The target was a DUF4440 domain-containing protein from Sphingomonadales, possibly a single domain of it: MLAEDVVIFESGGVERGRAEYASHHLEADAAFTAAVTRKLVSRTDRMQGDMAWVMSVETVSGTYRTRVINSRLIETVILRRMKGQWRIMHIHWSSATING

The starting binder was a nanobody of 124 residues: QVQLVESGGGLVQPGGSLRLSCAASGFFPYIYNVAWFRQAPGKEREGVSWLFVLIGSTTYVDSVKDRFTISRHNANNTVYLQMNMLKPEDTAIYYCAATVSFRFLGEDHDFTYWGQGTQVTVSS

Backbone model:
């Protein structure tokens, strides 16, 4: 559950709010995810009081619109518990091509 | 470690209803996307319903739209699939699945965690 005022960073870009995230990801990501395979490499989650953070590494491979995709995706998620519910306050994504 | 356990399957007559449950255990701060999939004998597994928890969006394959409802009970970390107006073609093993990746919002088959499944049989 994204906080209404969530802030998301990726590749020097910033998305603010639940609606902006949805508008950029729902349709475009559907075509991409149908064309690629994702594999979780690692996930670490920590919790301290009403704060939590989740750090994940995935690989993404396949062919999308004639492009060969072979990438590593790094995700950091910051969460806060508010009124008994965990909300995502911040996400940071980065990615790099796996040369191999 | 994450575990998903389905329950609530069984035998039901056409037009009847069932509610499936998917209980998740392990450390999650209750933040993951969840889907229900089904596999009928001799067929490929297909997606049925998706809950995208970041935006609170739900999606359904056309064949179950208006008959099935996916929902989540946060206190128990349990996801439900309410199935109404069941038809013989809904007969399948139903699986719940989850992913913790949020970069790509997709309806497809790349879910990381899977339950063992629960049988639903709609017999006329």
């Amino acid at each position: 559950m994204l906080a209404e005022d969530v802030v998301i960073f990726e590749s020097g870009g910033v998305e603010r709010g639940r609606a902006e995230y949805a508008s950029h990801h729902l349709e475009a990501d559907a075509a991409f995810t149908a064309a690629v395979t994702r594999k979780l490499v690692s996930r670490t989650d920590r919790m301290q009081g009403d704060m939590a953070w989740v750090m994940s590494v995935e690989t993404v491979s396949g062919t999308y619109r004639t492009r060969v995709i072979n990438s590593r995706l790094i995700e950091t998620v910051i969460l806060r518990r508010m009124k008994g519910q965990w909300r995502i306050m911040h996400i940071h994504w980065s990615s790099a091509t796996i040369n191999g | 470690q994450v575990q998903l356990v389905e329950s609530g399957g069984g035998l039901v007559q056409p037009g009847g209803s069932l509610r499936l449950s998917c209980a998740a255990s392990g450390f999650f701060p209750y933040i993951y996307n969840v889907a229900w999939f089904r596999q009928a004998p001799g067929k490929e597994r297909e997606g049925v319903s998706w809950l995208f928890v970041l935006i609170g969006s739900t999606t359904y394959v056309d064949s179950v739209k208006d008959r099935f409802t996916i929902s989540r009970h946060n206190a128990n970390n349990t996801v439900y699939l309410q199935m109404n107006m069941l038809k013989p073609e809904d007969t399948a093993i139903y699986y719940c699945a989850a992913t913790v990746s949020f970069r790509f919002l997709g309806e497809d088959h790349d879910f990381t965690y899977w339950g063992q499944g629960t049988q639903v049989t709609v017999s006329s």

The site spanned the target's N-terminus, a helical stretch from Arg18 to Ala35, and strands presenting both hydrophobic and charged side chains. Residues are numbered sequentially along each chain, without an antibody numbering scheme. All structures and effects on binding were computed, and none was tested by experiment. Each variant was compared with its parent, the best design up to that point.

The first variant carried leucine in place of Ile55 in CDR2 and glycine in place of Thr99 in CDR3. The starting binder had no reliable pose from which to read their contacts. Against the target, the variant gave a predicted gain in affinity and became the parent. Leu55 rested on the target's helical Arg18, Tyr21 and Ala22, while Gly99 made no lasting contact. Leucine may have suited the helix surface, although glycine could have helped by freeing CDR3.

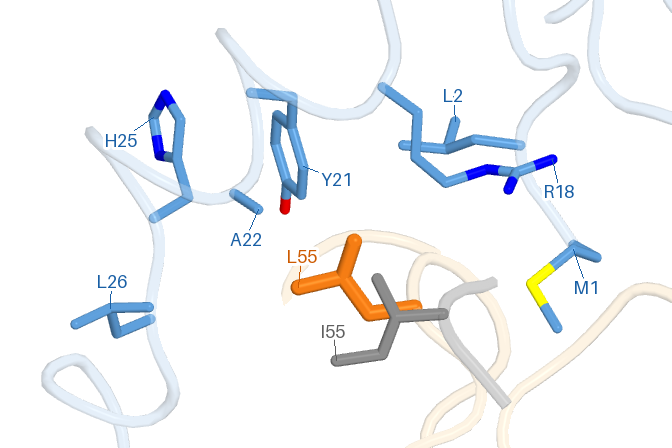
Leucine in place of Ile55, with the old side chain gray, the new one orange, and target residues including Arg18, Tyr21 and Ala22 blue. Only one of the repeated predictions is pictured each time, with dashes for its possible hydrogen bonds; the description keeps to bonds found in a majority of the models.

Next came isoleucine in place of Leu55, glutamate in place of Gly56 and alanine in place of Arg103. Besides Leu55's helix contacts, Gly56 had grazed the target's Met1, and Arg103 had formed a salt bridge with Glu10 and packed against Trp93. Following these mutations, the complex showed impaired predicted binding and could not be reliably placed. Losing the salt bridge was one plausible cause among three.

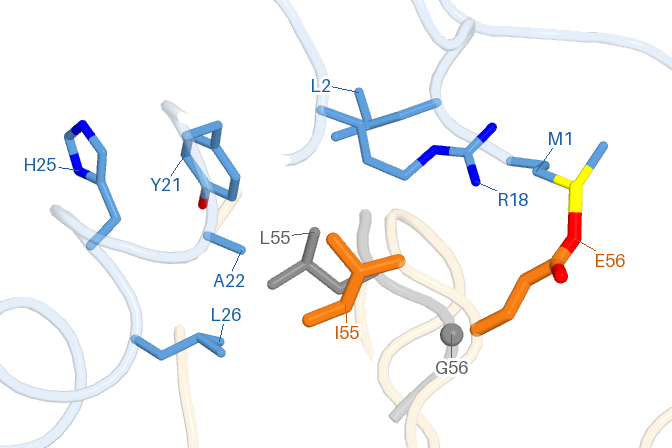
Isoleucine in place of Leu55 and glutamate in place of Gly56, near the target's Met1, Arg18 and Tyr21.

Phenylalanine was then put in place of Ile31, a CDR1 residue lying against the target's Leu79 and Trp86. The modeled interaction suffered, and the pose became uncertain. The rigid ring may have been difficult to accommodate on this hydrophobic patch.

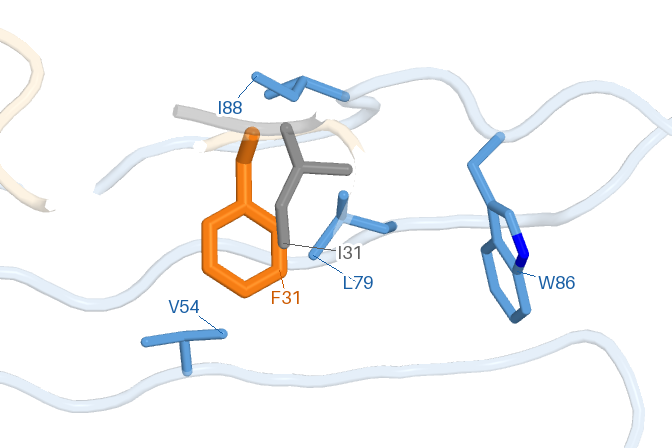
Phenylalanine in place of Ile31, beside the target's Leu79 and Trp86.

Arginine in place of Gly56 altered a residue that only brushed the target's Met1. This brought a predicted loss in affinity, with no dependable pose. Since glutamate here had also accompanied a loss, the loop may have needed glycine's small size or backbone freedom more than either charge.

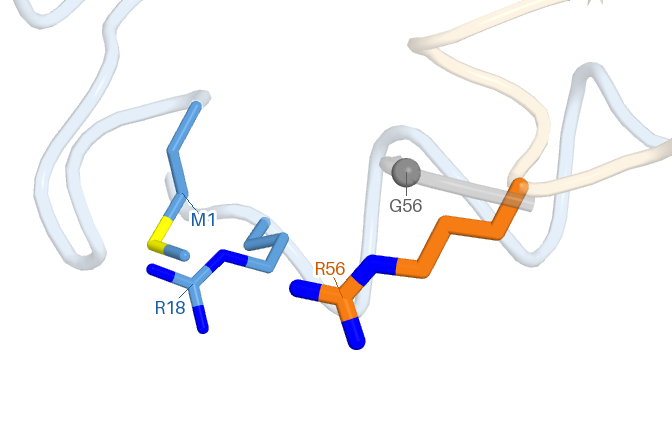
Arginine in place of Gly56, near the target's Met1 and Arg18.

Phenylalanine in place of Ile31 was next paired with tyrosine in place of Thr112 in CDR3. Ile31 had touched Leu79 and Trp86, whereas Thr112 had no regular partner. Computed binding was essentially unchanged, and the parent was retained. Phe31 packed on the target's Ala52, Val54 and Leu79 and made a backbone hydrogen bond to Arg43, while Tyr112 reached Leu40. The tyrosine appeared to offset the cost seen with Phe31 alone.

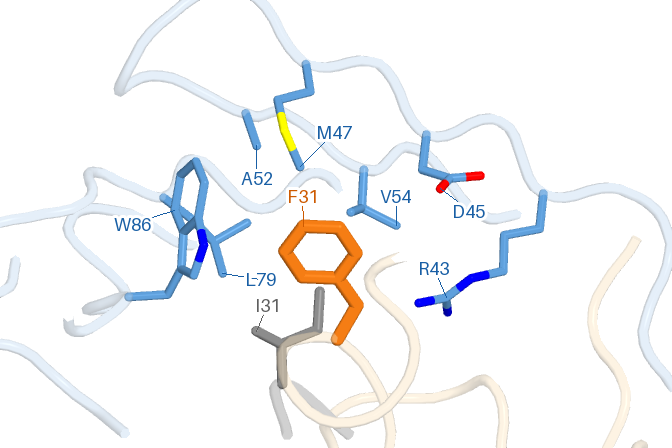
Phenylalanine in place of Ile31, among the target's Arg43, Ala52, Val54 and Leu79.

Another variant had phenylalanine in place of Leu54 and glycine in place of Leu105. Leu54, in CDR2, had joined the target's Leu2 through a backbone hydrogen bond and packed on Leu2, Tyr21 and Trp93; Leu105, in CDR3, had skimmed Thr33 and Arg38. The interaction was predicted to suffer, and no clear pose emerged. Crowding at position 54 or a loosened CDR3 could have been responsible.

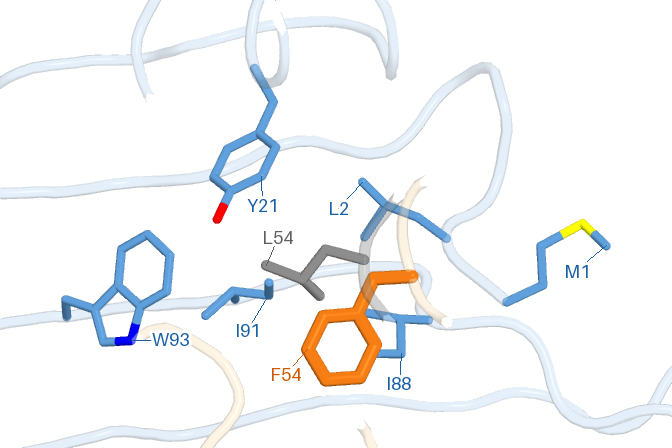
Phenylalanine in place of Leu54, beside the target's Leu2, Tyr21 and Trp93.

Tyrosine in place of His109 changed a CDR3 residue that both packed against and hydrogen-bonded to the target's Thr37. The result was a computed loss in affinity and an unresolved pose. The longer side chain may not have fitted so near the strand.

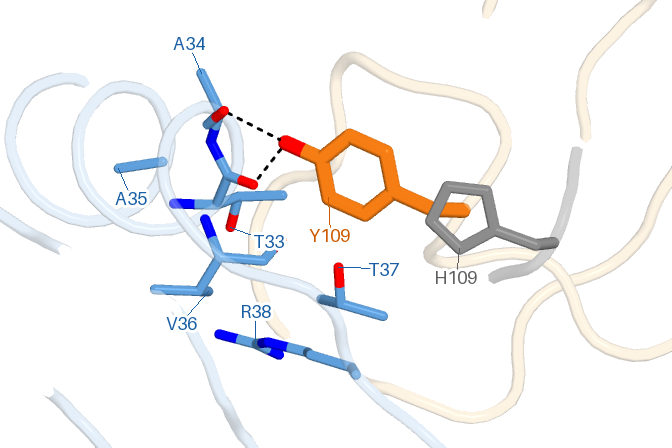
Tyrosine in place of His109, near the target's Val36, Thr37 and Arg38.

Isoleucine was tried in place of Leu54, the residue contacting the target's Leu2, Tyr21 and Trp93. Modeled binding was impaired, again without a trustworthy pose. Because the two side chains are isomers, shape probably mattered here beyond hydrophobicity: isoleucine branches closer to the backbone.

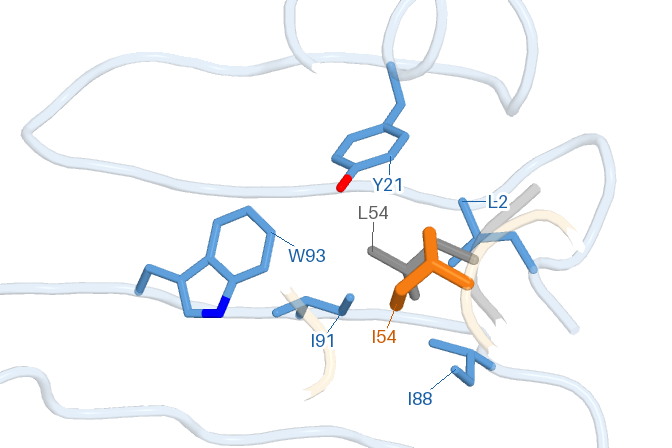
Isoleucine in place of Leu54, beside the target's Leu2, Tyr21 and Trp93.

The following variant combined methionine in place of Tyr32, proline in place of Phe104 and glutamine in place of Glu107. Tyr32, in CDR1, had lain on the target's Arg43. In CDR3, Phe104 had covered Asp29, Phe32, Thr33 and Arg38, and Glu107 had no consistent contact. The predicted interaction benefited, and all three mutations were carried forward. Met32 had no stable partner, but the binder's Tyr30 now packed on Arg43. Pro104 kept only Asp29, and Gln107 hydrogen-bonded to the backbone of Ala34. Proline may have stiffened the loop, and glutamine, unlike glutamate, can donate a hydrogen bond to a carbonyl, but their contributions were not separable.

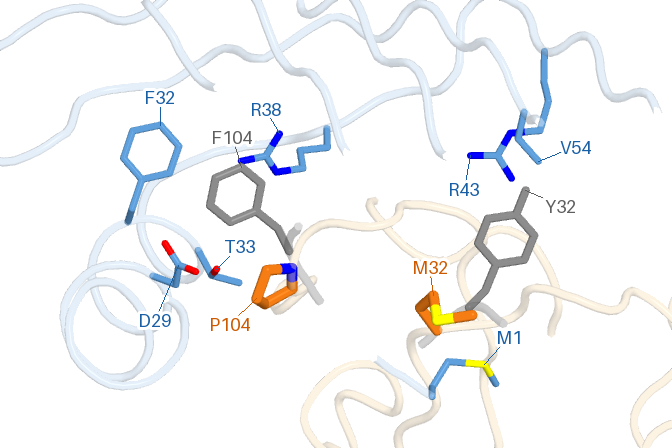
Proline in place of Phe104 and methionine in place of Tyr32, with the target's Asp29, Thr33, Arg38 and Arg43.

Serine in place of Tyr30 removed a CDR1 ring that packed on the target's Arg43, Asp45 and Val54 and hydrogen-bonded to Asp45. The variant showed a large predicted loss in affinity and no credible pose. Serine retained a hydroxyl but presumably lacked the reach and flat surface to span these residues.

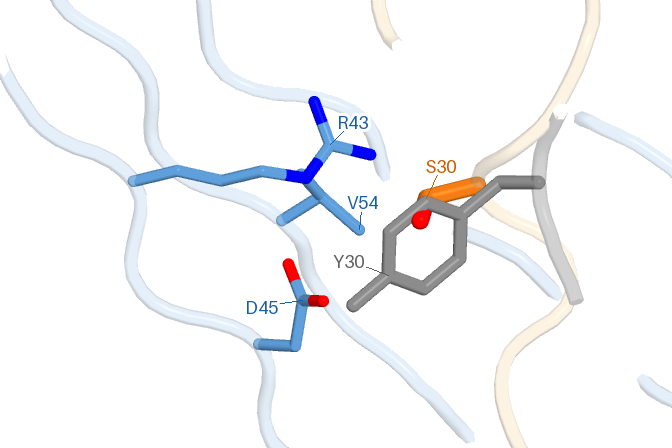
Serine in place of Tyr30, beside the target's Arg43, Asp45 and Val54.

Arginine in place of Tyr30 was then combined with tyrosine in place of Leu54 and threonine in place of Pro104. The original residues had contacted, respectively, the target's patch around Asp45, its Leu2 and Tyr21, and its Asp29. Computed binding was severely impaired, leaving the pose undefined. No single cause could be assigned, although the result agreed with the earlier sensitivity of positions 30 and 54.

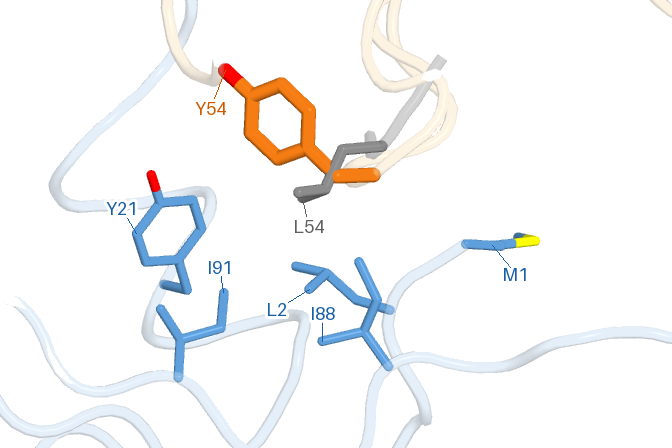
Tyrosine in place of Leu54, near the target's Leu2, Tyr21 and Ile88.

Lysine in place of Leu55 came together with leucine in place of Asp110. Leu55 had lain along the target's helix, and Asp110, in CDR3, had hydrogen-bonded to the backbone of Arg38. The modeled interaction suffered greatly, and the binder found no settled position. Lysine would bring positive charge near Arg18, while leucine has no side-chain hydrogen-bonding group; either might have been costly.

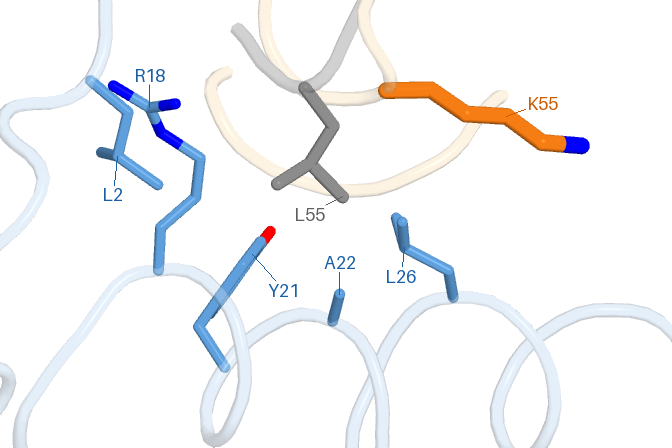
Lysine in place of Leu55, beside the target's Arg18, Tyr21 and Ala22.

Phenylalanine in place of Ile31 was retested on the current parent, where the isoleucine had no persistent target contact. It gave a large predicted loss in affinity and no reliable pose. Lost contacts could not explain this, though an effect on the shape of CDR1 was possible.

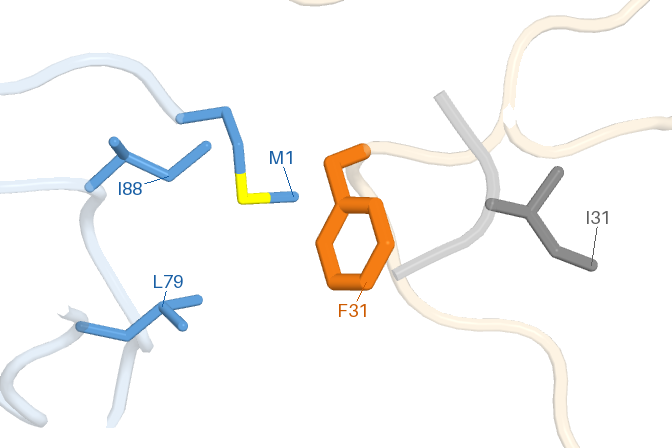
Phenylalanine in place of Ile31, overlaid on the parent's pose near the target's Met1, Leu79 and Ile88.

Tyrosine in place of Thr112, which still had no regular partner, was then examined alone. The complex showed improved predicted binding, and the variant became the parent. Tyr112 packed on the target's Arg38, Lys39, Leu40 and Glu58, hydrogen-bonding to Glu58 and the Leu40 backbone. A ring with a polar tip probably suited this mixed surface. Elsewhere in the binder, Ser101 switched its hydrogen bond from Glu58 to Glu75, Asp110 packed on Arg38, and Tyr30 lost its packing on Arg43. Arg103 also no longer lay near the like-charged Arg38.

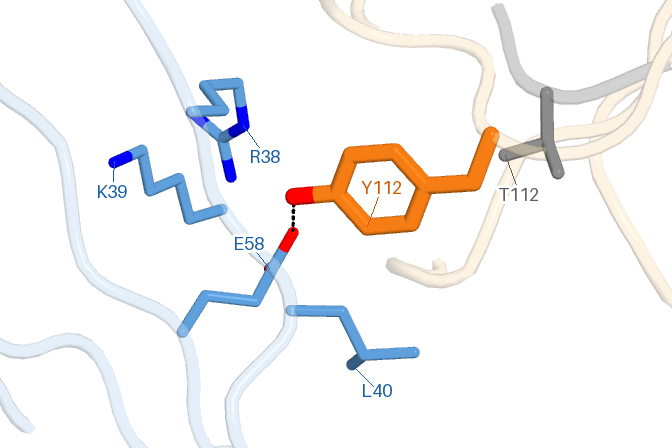
Tyrosine in place of Thr112, among the target's Arg38, Lys39, Leu40 and Glu58.

With Tyr112 present, phenylalanine was again put in place of Ile31, which remained without a lasting contact. The interaction was predicted to suffer badly, and the pose was indeterminate. The contacts again offered no explanation, and the earlier tolerance of this pairing apparently depended on the surrounding loop sequences.

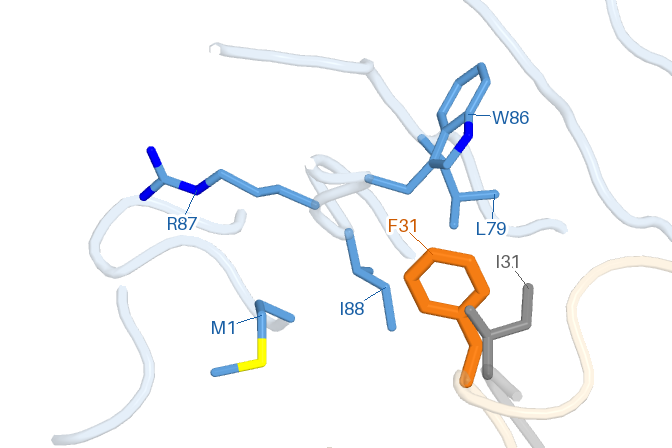
Phenylalanine in place of Ile31, near the target's Leu79, Trp86 and Ile88.

Alanine in place of Met32 was combined with serine in place of His109. Met32 had grazed the target's Arg43, while His109 had packed on Arg38 and hydrogen-bonded to the Val36 backbone. The variant gave a computed gain in affinity, and both mutations were kept. Ala32 made no sustained contact, and Ser109 only brushed Thr37 and Arg38. The binder's Pro29 gained packing on Asp45, Ala52 and Val54, while its Val53 lost a backbone hydrogen bond with Met1 and its Leu54 left Tyr21 and Trp93. Smaller side chains may have let the loops resettle, but neither mutation could be credited alone.

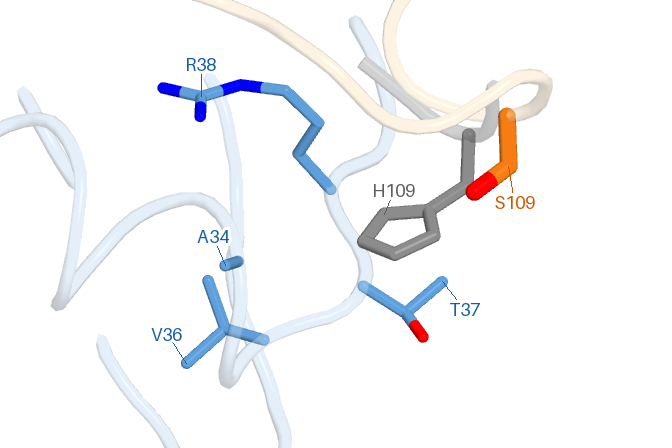
Serine in place of His109, near the target's Val36, Thr37 and Arg38.

This variant was the best overall, with far better predicted binding than the start and a moderately confident interface. It carried Ala32, Leu55, Gly99, Pro104, Gln107, Ser109 and Tyr112: QVQLVESGGGLVQPGGSLRLSCAASGFFPYIANVAWFRQAPGKEREGVSWLFVLLGSTTYVDSVKDRFTISRHNANNTVYLQMNMLKPEDTAIYYCAAGVSFRPLGQDSDFYYWGQGTQVTVSS

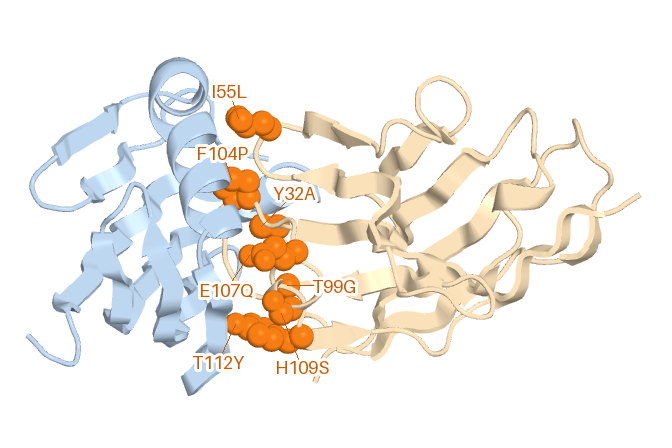
The final complex, with the target pale blue, the binder pale orange and side chains differing from the start as orange spheres.

The predictions favored a binder engaging this target through all three CDRs. In CDR1, Phe28, Pro29 and Tyr30 covered hydrophobic strand residues, with Tyr30 finally resting on the target's Leu79, Trp86 and Ile88. CDR2 was best served by leucine at 54, against the target's Leu2 and Ile88, and at 55, along the helix. In CDR3, Phe102 packed on Val77 and Ile88, Arg103 paired with the acidic Glu10 and Asp29, Pro104 lay on the helix, and Gln107 hydrogen-bonded to the target's backbone. Tyrosine at 112, reaching Leu40 and Glu58, was the only improvement isolated to one mutation.

The models also favored keeping glycine at 56 and, less certainly, small residues at 32 and 109. They argued against serine at 30, phenylalanine at 31, isoleucine at 54, arginine at 56 and tyrosine at 109. Aromatic rings at 54, lysine at 55 and removal of Arg103 or Asp110 were disfavored only in combination with other mutations.